This site on a DUF2007 domain-containing protein from Pelagibacterium posed a mixed chemical problem. Its helices presented leucines and alanines, whose side chains cannot form hydrogen bonds, alongside a histidine, aspartates and an arginine. A binder, here a nanobody (VHH), had to cover the nonpolar surface without leaving those polar groups short of partners. All structures and binding outcomes below were predicted by computer, and none was measured.

Target sequence: MTDYETILYVERESVARLMVTALRAHGFTPREIADGGLPGIGTGLTGKGLAIAVPTHEARDAQPLAEALLKDMIAR

Starting nanobody: EVQLVESGGGLVQPGRSLTLSCAASGFTFSTSDNGWYRQAPGKQRELVAAIYRGFIRYADSVKGRFTISRDNAKNSIYLQMNSLRPEDTALYYCAALDLSEEGQYWGQGTQVTVSS

This is the structural model for those sequences.
């Protein structure tokens, strides 16, 4: 069974897509970012941004990588 | 212009070792998410090893046998492959994800063949 856990939020769709690509490059299986109609009704529209989620069993290892990646992505 | 150039492939007997190299031009490995991938005939391309800053991951099938490393001064990444097995036979690719330009780049591949 695949339970997903949100490991961070990002404000822009382009950053979310790059984050998913980068996590996949390290062998993680993040949830796909769907076109426009995604659960953005909830999470993306509540002011928290777009959720980046991985299967729960990946979250511990994926979270520190995702945080480091995000810092590099937004620092520029 | 971004280029990735792999080298070091070849034909070797089982149990032997090879070192693959990937040199980059047109961008800097030290700030990118890099990796080695492989594709055997008729199969999908699969991750072998990835490196980003201090984060390193390996496919389960190569853990303990393969080591990825990066030399920032030479703008290169390496894959040390020990205890090679016939199932390691594949075309090996270097790949880079440029976080600043959102570009993903691939080399042409270097063939590794492990056979008696």
């Amino acid at each position: 069974m695949t339970d997903y856990e949100t490991i961070l939020y990002v404000e822009r769709e382009s950053v979310a897509r790059l984050m998913v690509t980068a996590l996949r490059a390290h062998g993680f299986t993040p949830r796909e970012i769907a076109d426009g109609g995604l659960p953005g009704i909830g999470t993306g529209l509540t002011g928290k941004g777009l959720a980046i989620a991985v299967p729960t069993h990946e979250a511990r290892d994926a979270q520190p990588l995702a945080e480091a990646l995000l810092k590099d992505m937004i620092a520029r | 212009e971004v280029q990735l150039v792999e080298s070091g492939g070849g034909l070797v007997q089982p149990g032997r070792s090879l070192t693959l190299s990937c040199a980059a031009s047109g961008f800097t490995f030290s700030t990118s998410d890099n990796g080695w991938y492989r594709q055997a005939p008729g199969k999908q391309r699969e991750l072998v090893a990835a490196i980003y800053r201090g984060f390193i991951r390996y496919a389960d099938s190569v853990k303990g046998r393969f080591t990825i490393s990066r030399d920032n001064a030479k703008n290169s990444i390496y894959l040390q492959m020990n205890s090679l097995r016939p199932e390691d036979t594949a075309l090996y690719y270097c790949a880079a994800l440029d976080l600043s330009e959102e570009g993903q780049y691939w080399g042409q591949g270097t063939q590794v063949t492990v056979s008696s």

Residues are numbered sequentially along each chain, without an antibody numbering scheme. At the start, the nanobody's CDR2 loop lay against target P64, L65, A68, L69 and D72, while CDR3 reached L18, T21, A22, L69 and R76. Residues from CDR1, CDR2 and the framework surrounded target H26. Each design was made from, and compared with, the best one so far, called the reference.

## Design 1: Y52L+F55I

The CDR2 replacements Y52L+F55I were predicted to destabilize the complex. Binder Y52 had rested on target L65, A68 and L69, hydrogen bonding to D72 and the A68 backbone, while binder F55 covered target P64, L65 and A68. The variant could not be placed reliably, so its contacts were unknown. Losing the aromatic rings and the hydroxyl plausibly mattered, but the pair left each replacement's share unresolved.

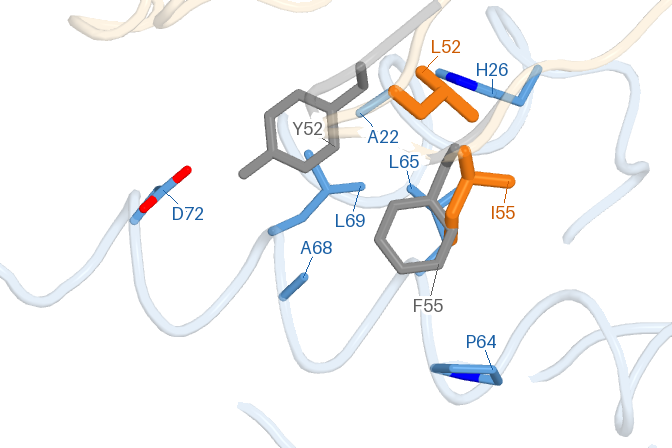
Y52L+F55I overlaid on the reference pose near target P64, L65, A68, L69 and D72, with old side chains gray, new ones orange and target residues blue. In every panel, a dashed line is a polar contact in that particular model; a bond that most other predictions lack is treated as absent in the text.

## Design 2: D33Q

D33Q, in CDR1, had a large positive predicted effect. The aspartate had only hydrogen bonded to target H26. Glutamine kept that bond, added one to the backbone of target A22, and nestled against A22, A25 and H26. Nearby, binder F55 gained a backbone hydrogen bond to target H26, while binder R57 lost its bond to the H26 backbone and met target G27.

Glutamine is longer than aspartate, is uncharged, and can donate a hydrogen bond to a backbone carbonyl, which probably suited this alanine-lined spot. This design became the reference.

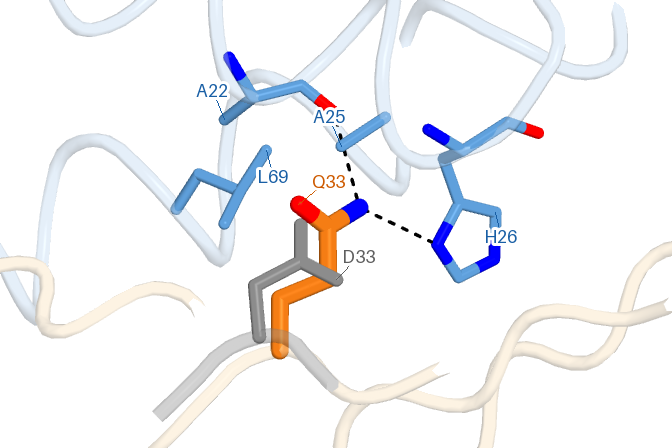
D33Q beside target A22, A25, H26 and L69.

## Design 3: F55P

F55P was predicted to destabilize the complex severely. Phenylalanine had covered target P64, L65 and A68 while its backbone bonded to H26, and no dependable arrangement emerged for proline. Proline lacks both the broad ring and a backbone NH, and it restricts loop shape, so several causes were possible.

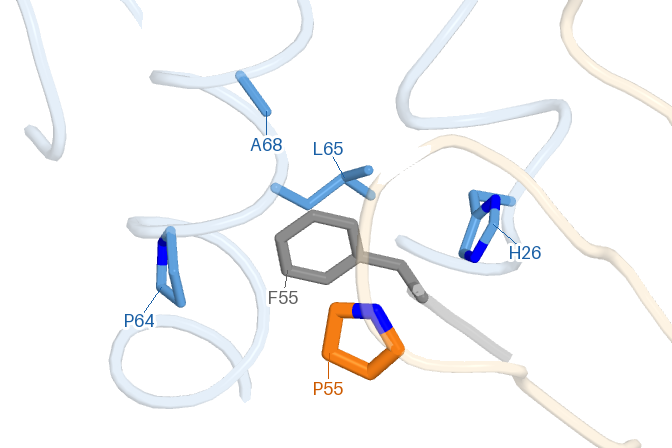
F55P superimposed on the reference pose, with target H26, P64, L65 and A68.

## Design 4: Y52H

With Y52H, the predicted effect was essentially neutral. Histidine retained tyrosine's contacts with target L65 and L69 and its hydrogen bond to D72. It lost those with A68 but leaned against D72. Elsewhere, binder Q33 drew away from target A25, and binder S100 from target R76. A smaller aromatic ring able to hydrogen bond apparently sufficed, but without a gain, the reference kept Y52.

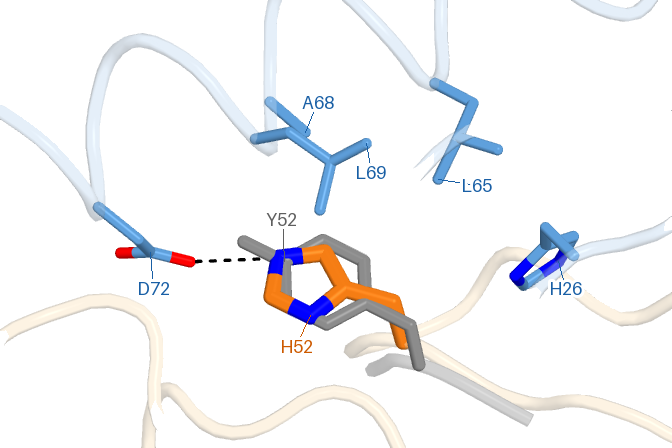
Y52H among target L65, A68, L69 and D72.

## Design 5: R57H+L99R

The predicted effect of R57H+L99R was strongly negative. In the reference, binder R57 lay along target H26, G27 and F28 and formed a salt bridge with D61, while binder L99 touched target L69 and M73. The variant's position was uncertain. Shortening the arginine to a mostly neutral histidine could have hurt, as could placing a charge against the nonpolar patch.

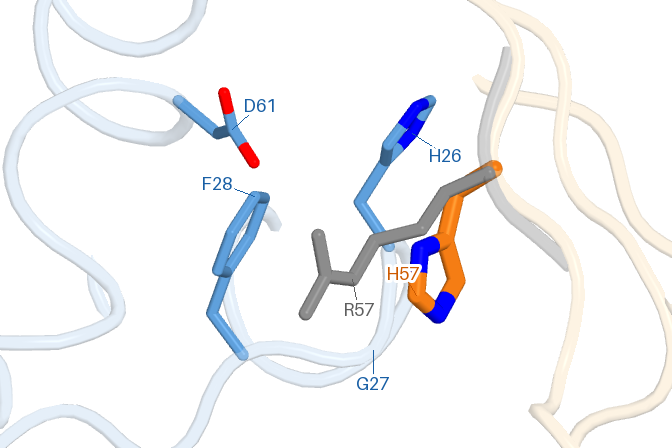
R57H laid onto the reference pose near target H26, G27, F28 and D61.

## Design 6: F55V

F55V was predicted to destabilize the complex greatly. Valine preserved the backbone hydrogen bond to target H26 and still touched P64 and L65, but fell short of A68. Binder Y52 also lost its bond to the A68 backbone, and binder Q33 its contact with target A25. Being hydrophobic seemed insufficient here without the ring's reach.

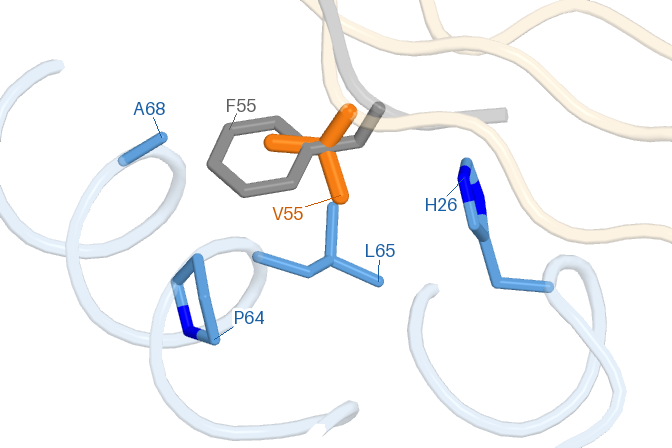
F55V facing target H26, P64, L65 and A68.

## Design 7: R57Y

For R57Y, the predicted effect was large and negative. No trustworthy placement showed what became of arginine's contacts with target H26, G27, F28 and D61. Tyrosine cannot form a salt bridge, and its rigid ring may have followed the target's loop less well than a long, flexible chain.

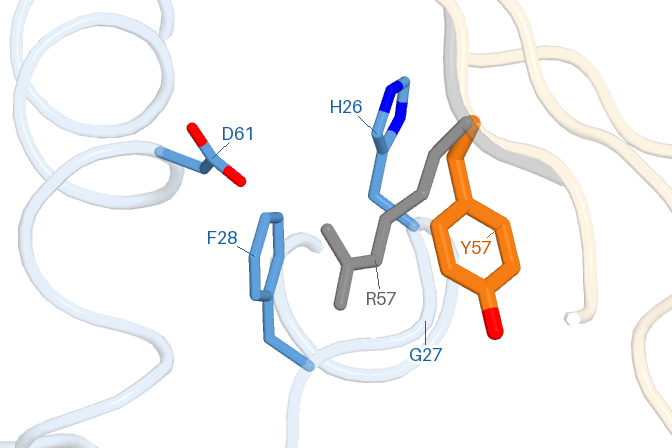
R57Y overlaid on the reference pose beside target H26, G27, F28 and D61.

## Design 8: S100D+Q104I

Together, the CDR3 replacements S100D+Q104I were predicted to destabilize the complex. Aspartate kept serine's contact with target R76 and added a salt bridge to it. Binder position 104 stayed peripheral, grazing target T21 instead of A25, while binder Y52 lost its bond to the target A68 backbone. A new charge pair need not repay the cost of shedding water, although neither replacement could be blamed alone.

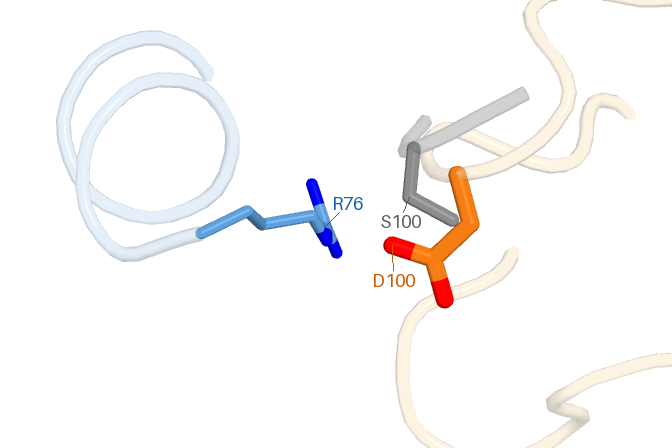
S100D next to target R76.

## Design 9: S100R+E102F

S100R+E102F was predicted to stabilize the complex. Binder E102 had touched only target L18, whereas phenylalanine spread across S14, V15, L18 and M73. At binder position 100, serine had rested against target R76. Arginine instead touched A75, hydrogen bonded to the D72 backbone, and bonded through its own backbone to R76. Binder Q33 lost contact with target A25, and binder R57 its salt bridge with target D61.

Exchanging a charge for a ring on a largely nonpolar patch made chemical sense, but the credit belonged to the pair. Both replacements joined Q33 in the reference.

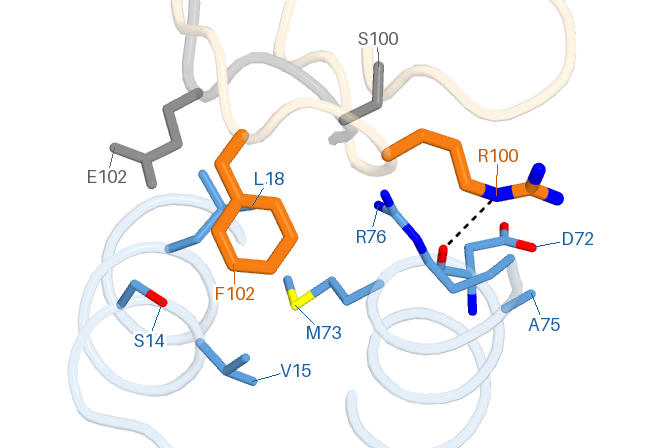
S100R+E102F with target S14, V15, L18, D72, M73, A75 and R76.

## Design 10: Y52I

Y52I had a strongly negative predicted effect. Tyrosine had combined contact with target L65, A68 and L69 with hydrogen bonds to A68 and D72, and the isoleucine variant could not be positioned with confidence. Since histidine had been tolerated, this position probably needed a flat ring, a hydrogen-bonding group, or both.

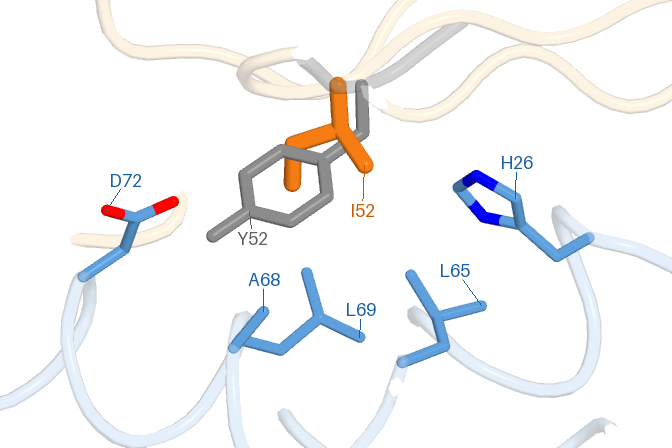
Y52I superimposed on the reference pose near target L65, A68, L69 and D72.

## Design 11: F55I

On its own, F55I was predicted to destabilize the complex sharply. The backbone bond to target H26 survived, but isoleucine touched only L65, giving up P64 and A68. As with valine, a compact, branched side chain seemed unable to span the surface that phenylalanine covered.

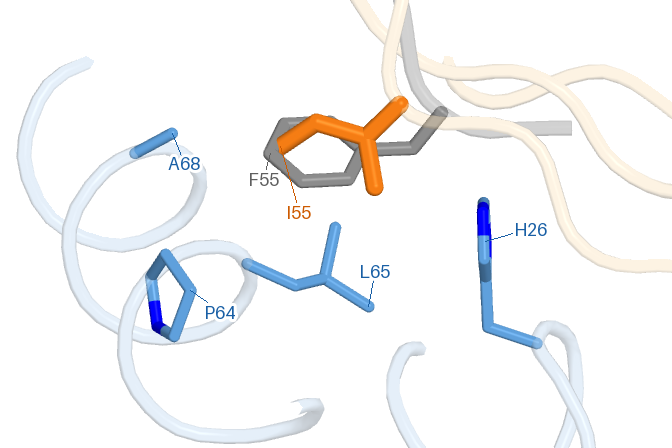
F55I beside target H26, P64, L65 and A68.

## Design 12: A50N

A50N left predicted stability about unchanged. Binder A50 had sat against target H26, whereas asparagine hydrogen bonded to it and touched A25. Meanwhile, binder F55 lost its backbone bond to the same histidine, so gain and loss may have cancelled. The reference retained A50.

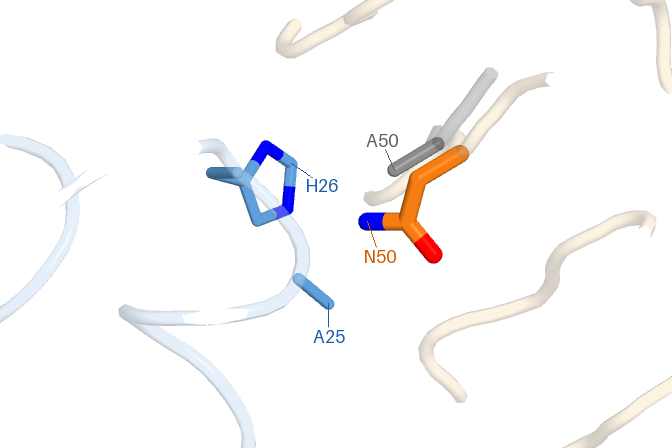
A50N with target A25 and H26.

## Design 13: L97N+R100W

The predicted effect of L97N+R100W was heavily negative. Binder L97 had covered target L18, T21 and A22, but asparagine merely brushed A25. Tryptophan lay against target R76, without arginine's hydrogen bonds or its contact with A75. Binder T31 and L99 also lost contact with target D72, and binder Y52 its bond to the A68 backbone, though binder R57 regained its salt bridge with target D61. Lost nonpolar contact and lost hydrogen bonds could both have contributed.

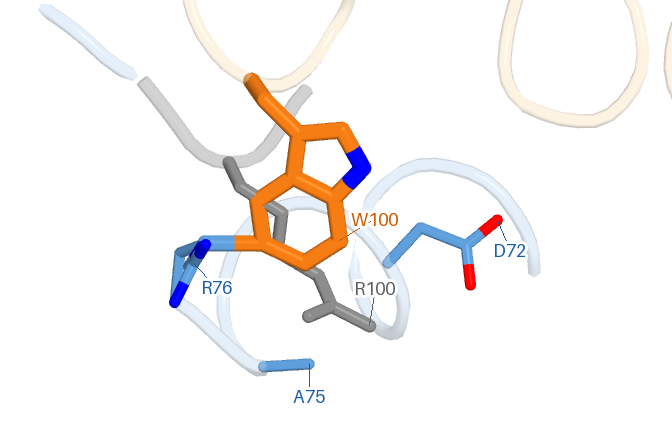
R100W near target D72, A75 and R76.

## Design 14: L97Y

L97Y was predicted to destabilize the complex by a wide margin. Leucine had fitted against target L18, T21 and A22, and no reliable structure was obtained with tyrosine. Its larger ring and polar tip may have been difficult to accommodate against this helix.

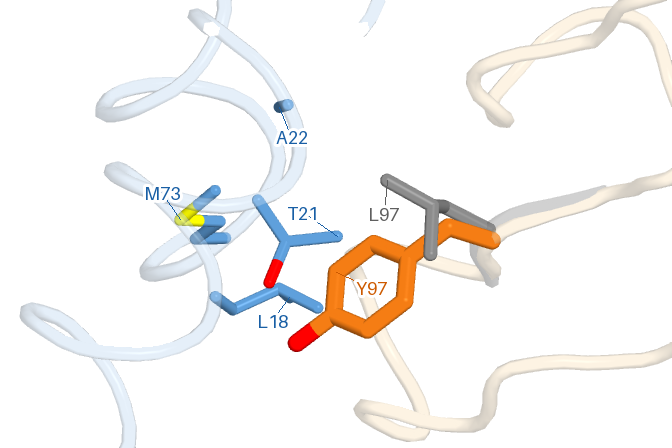
L97Y laid onto the reference pose, with target L18, T21, A22 and M73.

## Design 15: Y52R+R53G

Y52R+R53G produced a large negative predicted effect. Both original binder residues had engaged target D72, Y52 through a hydrogen bond and R53 through a salt bridge. The variant's placement was too uncertain to tell whether the new arginine reached that aspartate. Removing the ring, removing the original charge pair, or loosening the loop with glycine might each have mattered.

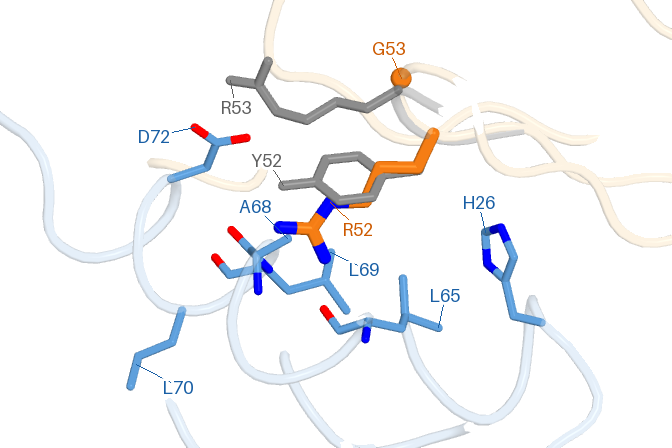
Y52R+R53G overlaid on the reference pose near target L65, A68, L69 and D72.

## Design 16: L97I

L97I was predicted to stabilize the complex. Isoleucine touched the same target residues as leucine, L18, T21 and A22, so these contacts did not explain the gain. Branching closer to the backbone may have given a snugger fit. The replacement was carried into the reference.

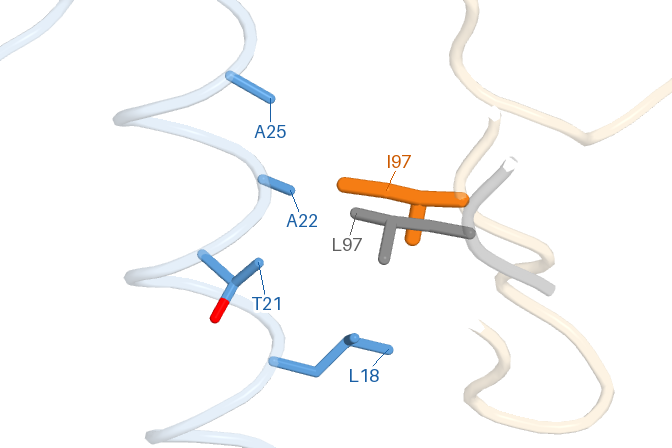
L97I against target L18, T21, A22 and A25.

## What the predictions favored

Design 16 was the best overall, carrying D33Q+L97I+S100R+E102F. Relative to the start, its predicted effect was large and positive, although confidence in the modelled interface was only moderate.

Final nanobody: EVQLVESGGGLVQPGRSLTLSCAASGFTFSTSQNGWYRQAPGKQRELVAAIYRGFIRYADSVKGRFTISRDNAKNSIYLQMNSLRPEDTALYYCAAIDLREFGQYWGQGTQVTVSS

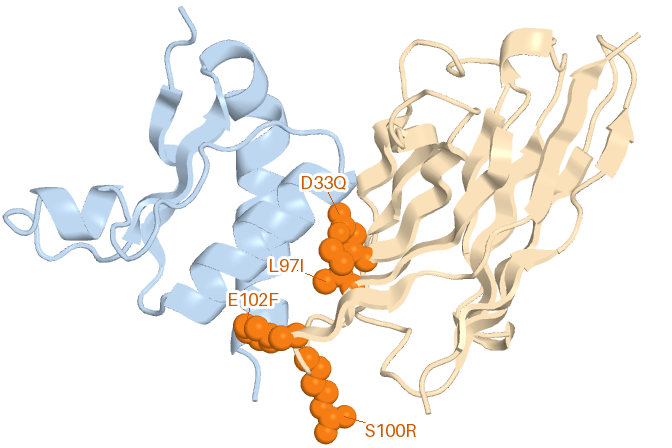
The whole final complex, with the target pale blue, the binder pale orange and side chains that differ from the start as orange spheres.

The predictions favored a neutral amide at binder position 33, reaching target A22 and H26, and aromatic rings against the helix bearing target L65 and A68. In the binder, that meant phenylalanine at 55 and either tyrosine or histidine at 52, hydrogen bonded to target D72. Binder R53 paired with the same aspartate, and arginine remained preferred at binder position 57, along the target's loop.

In CDR3, they favored isoleucine at 97 against target L18, T21 and A22, retained leucine at 99, and preferred R100 together with F102. The role of binder R100 was less clear: in the final model it lay near the like charge of target R76, while binder E101 supplied the salt bridge.

The predictions argued against aliphatic replacements at binder 52 or 55, tyrosine at 57 or 97, and combinations that put polar or charged side chains at 97 or 99. An added hydrogen bond or salt bridge did not guarantee a predicted gain.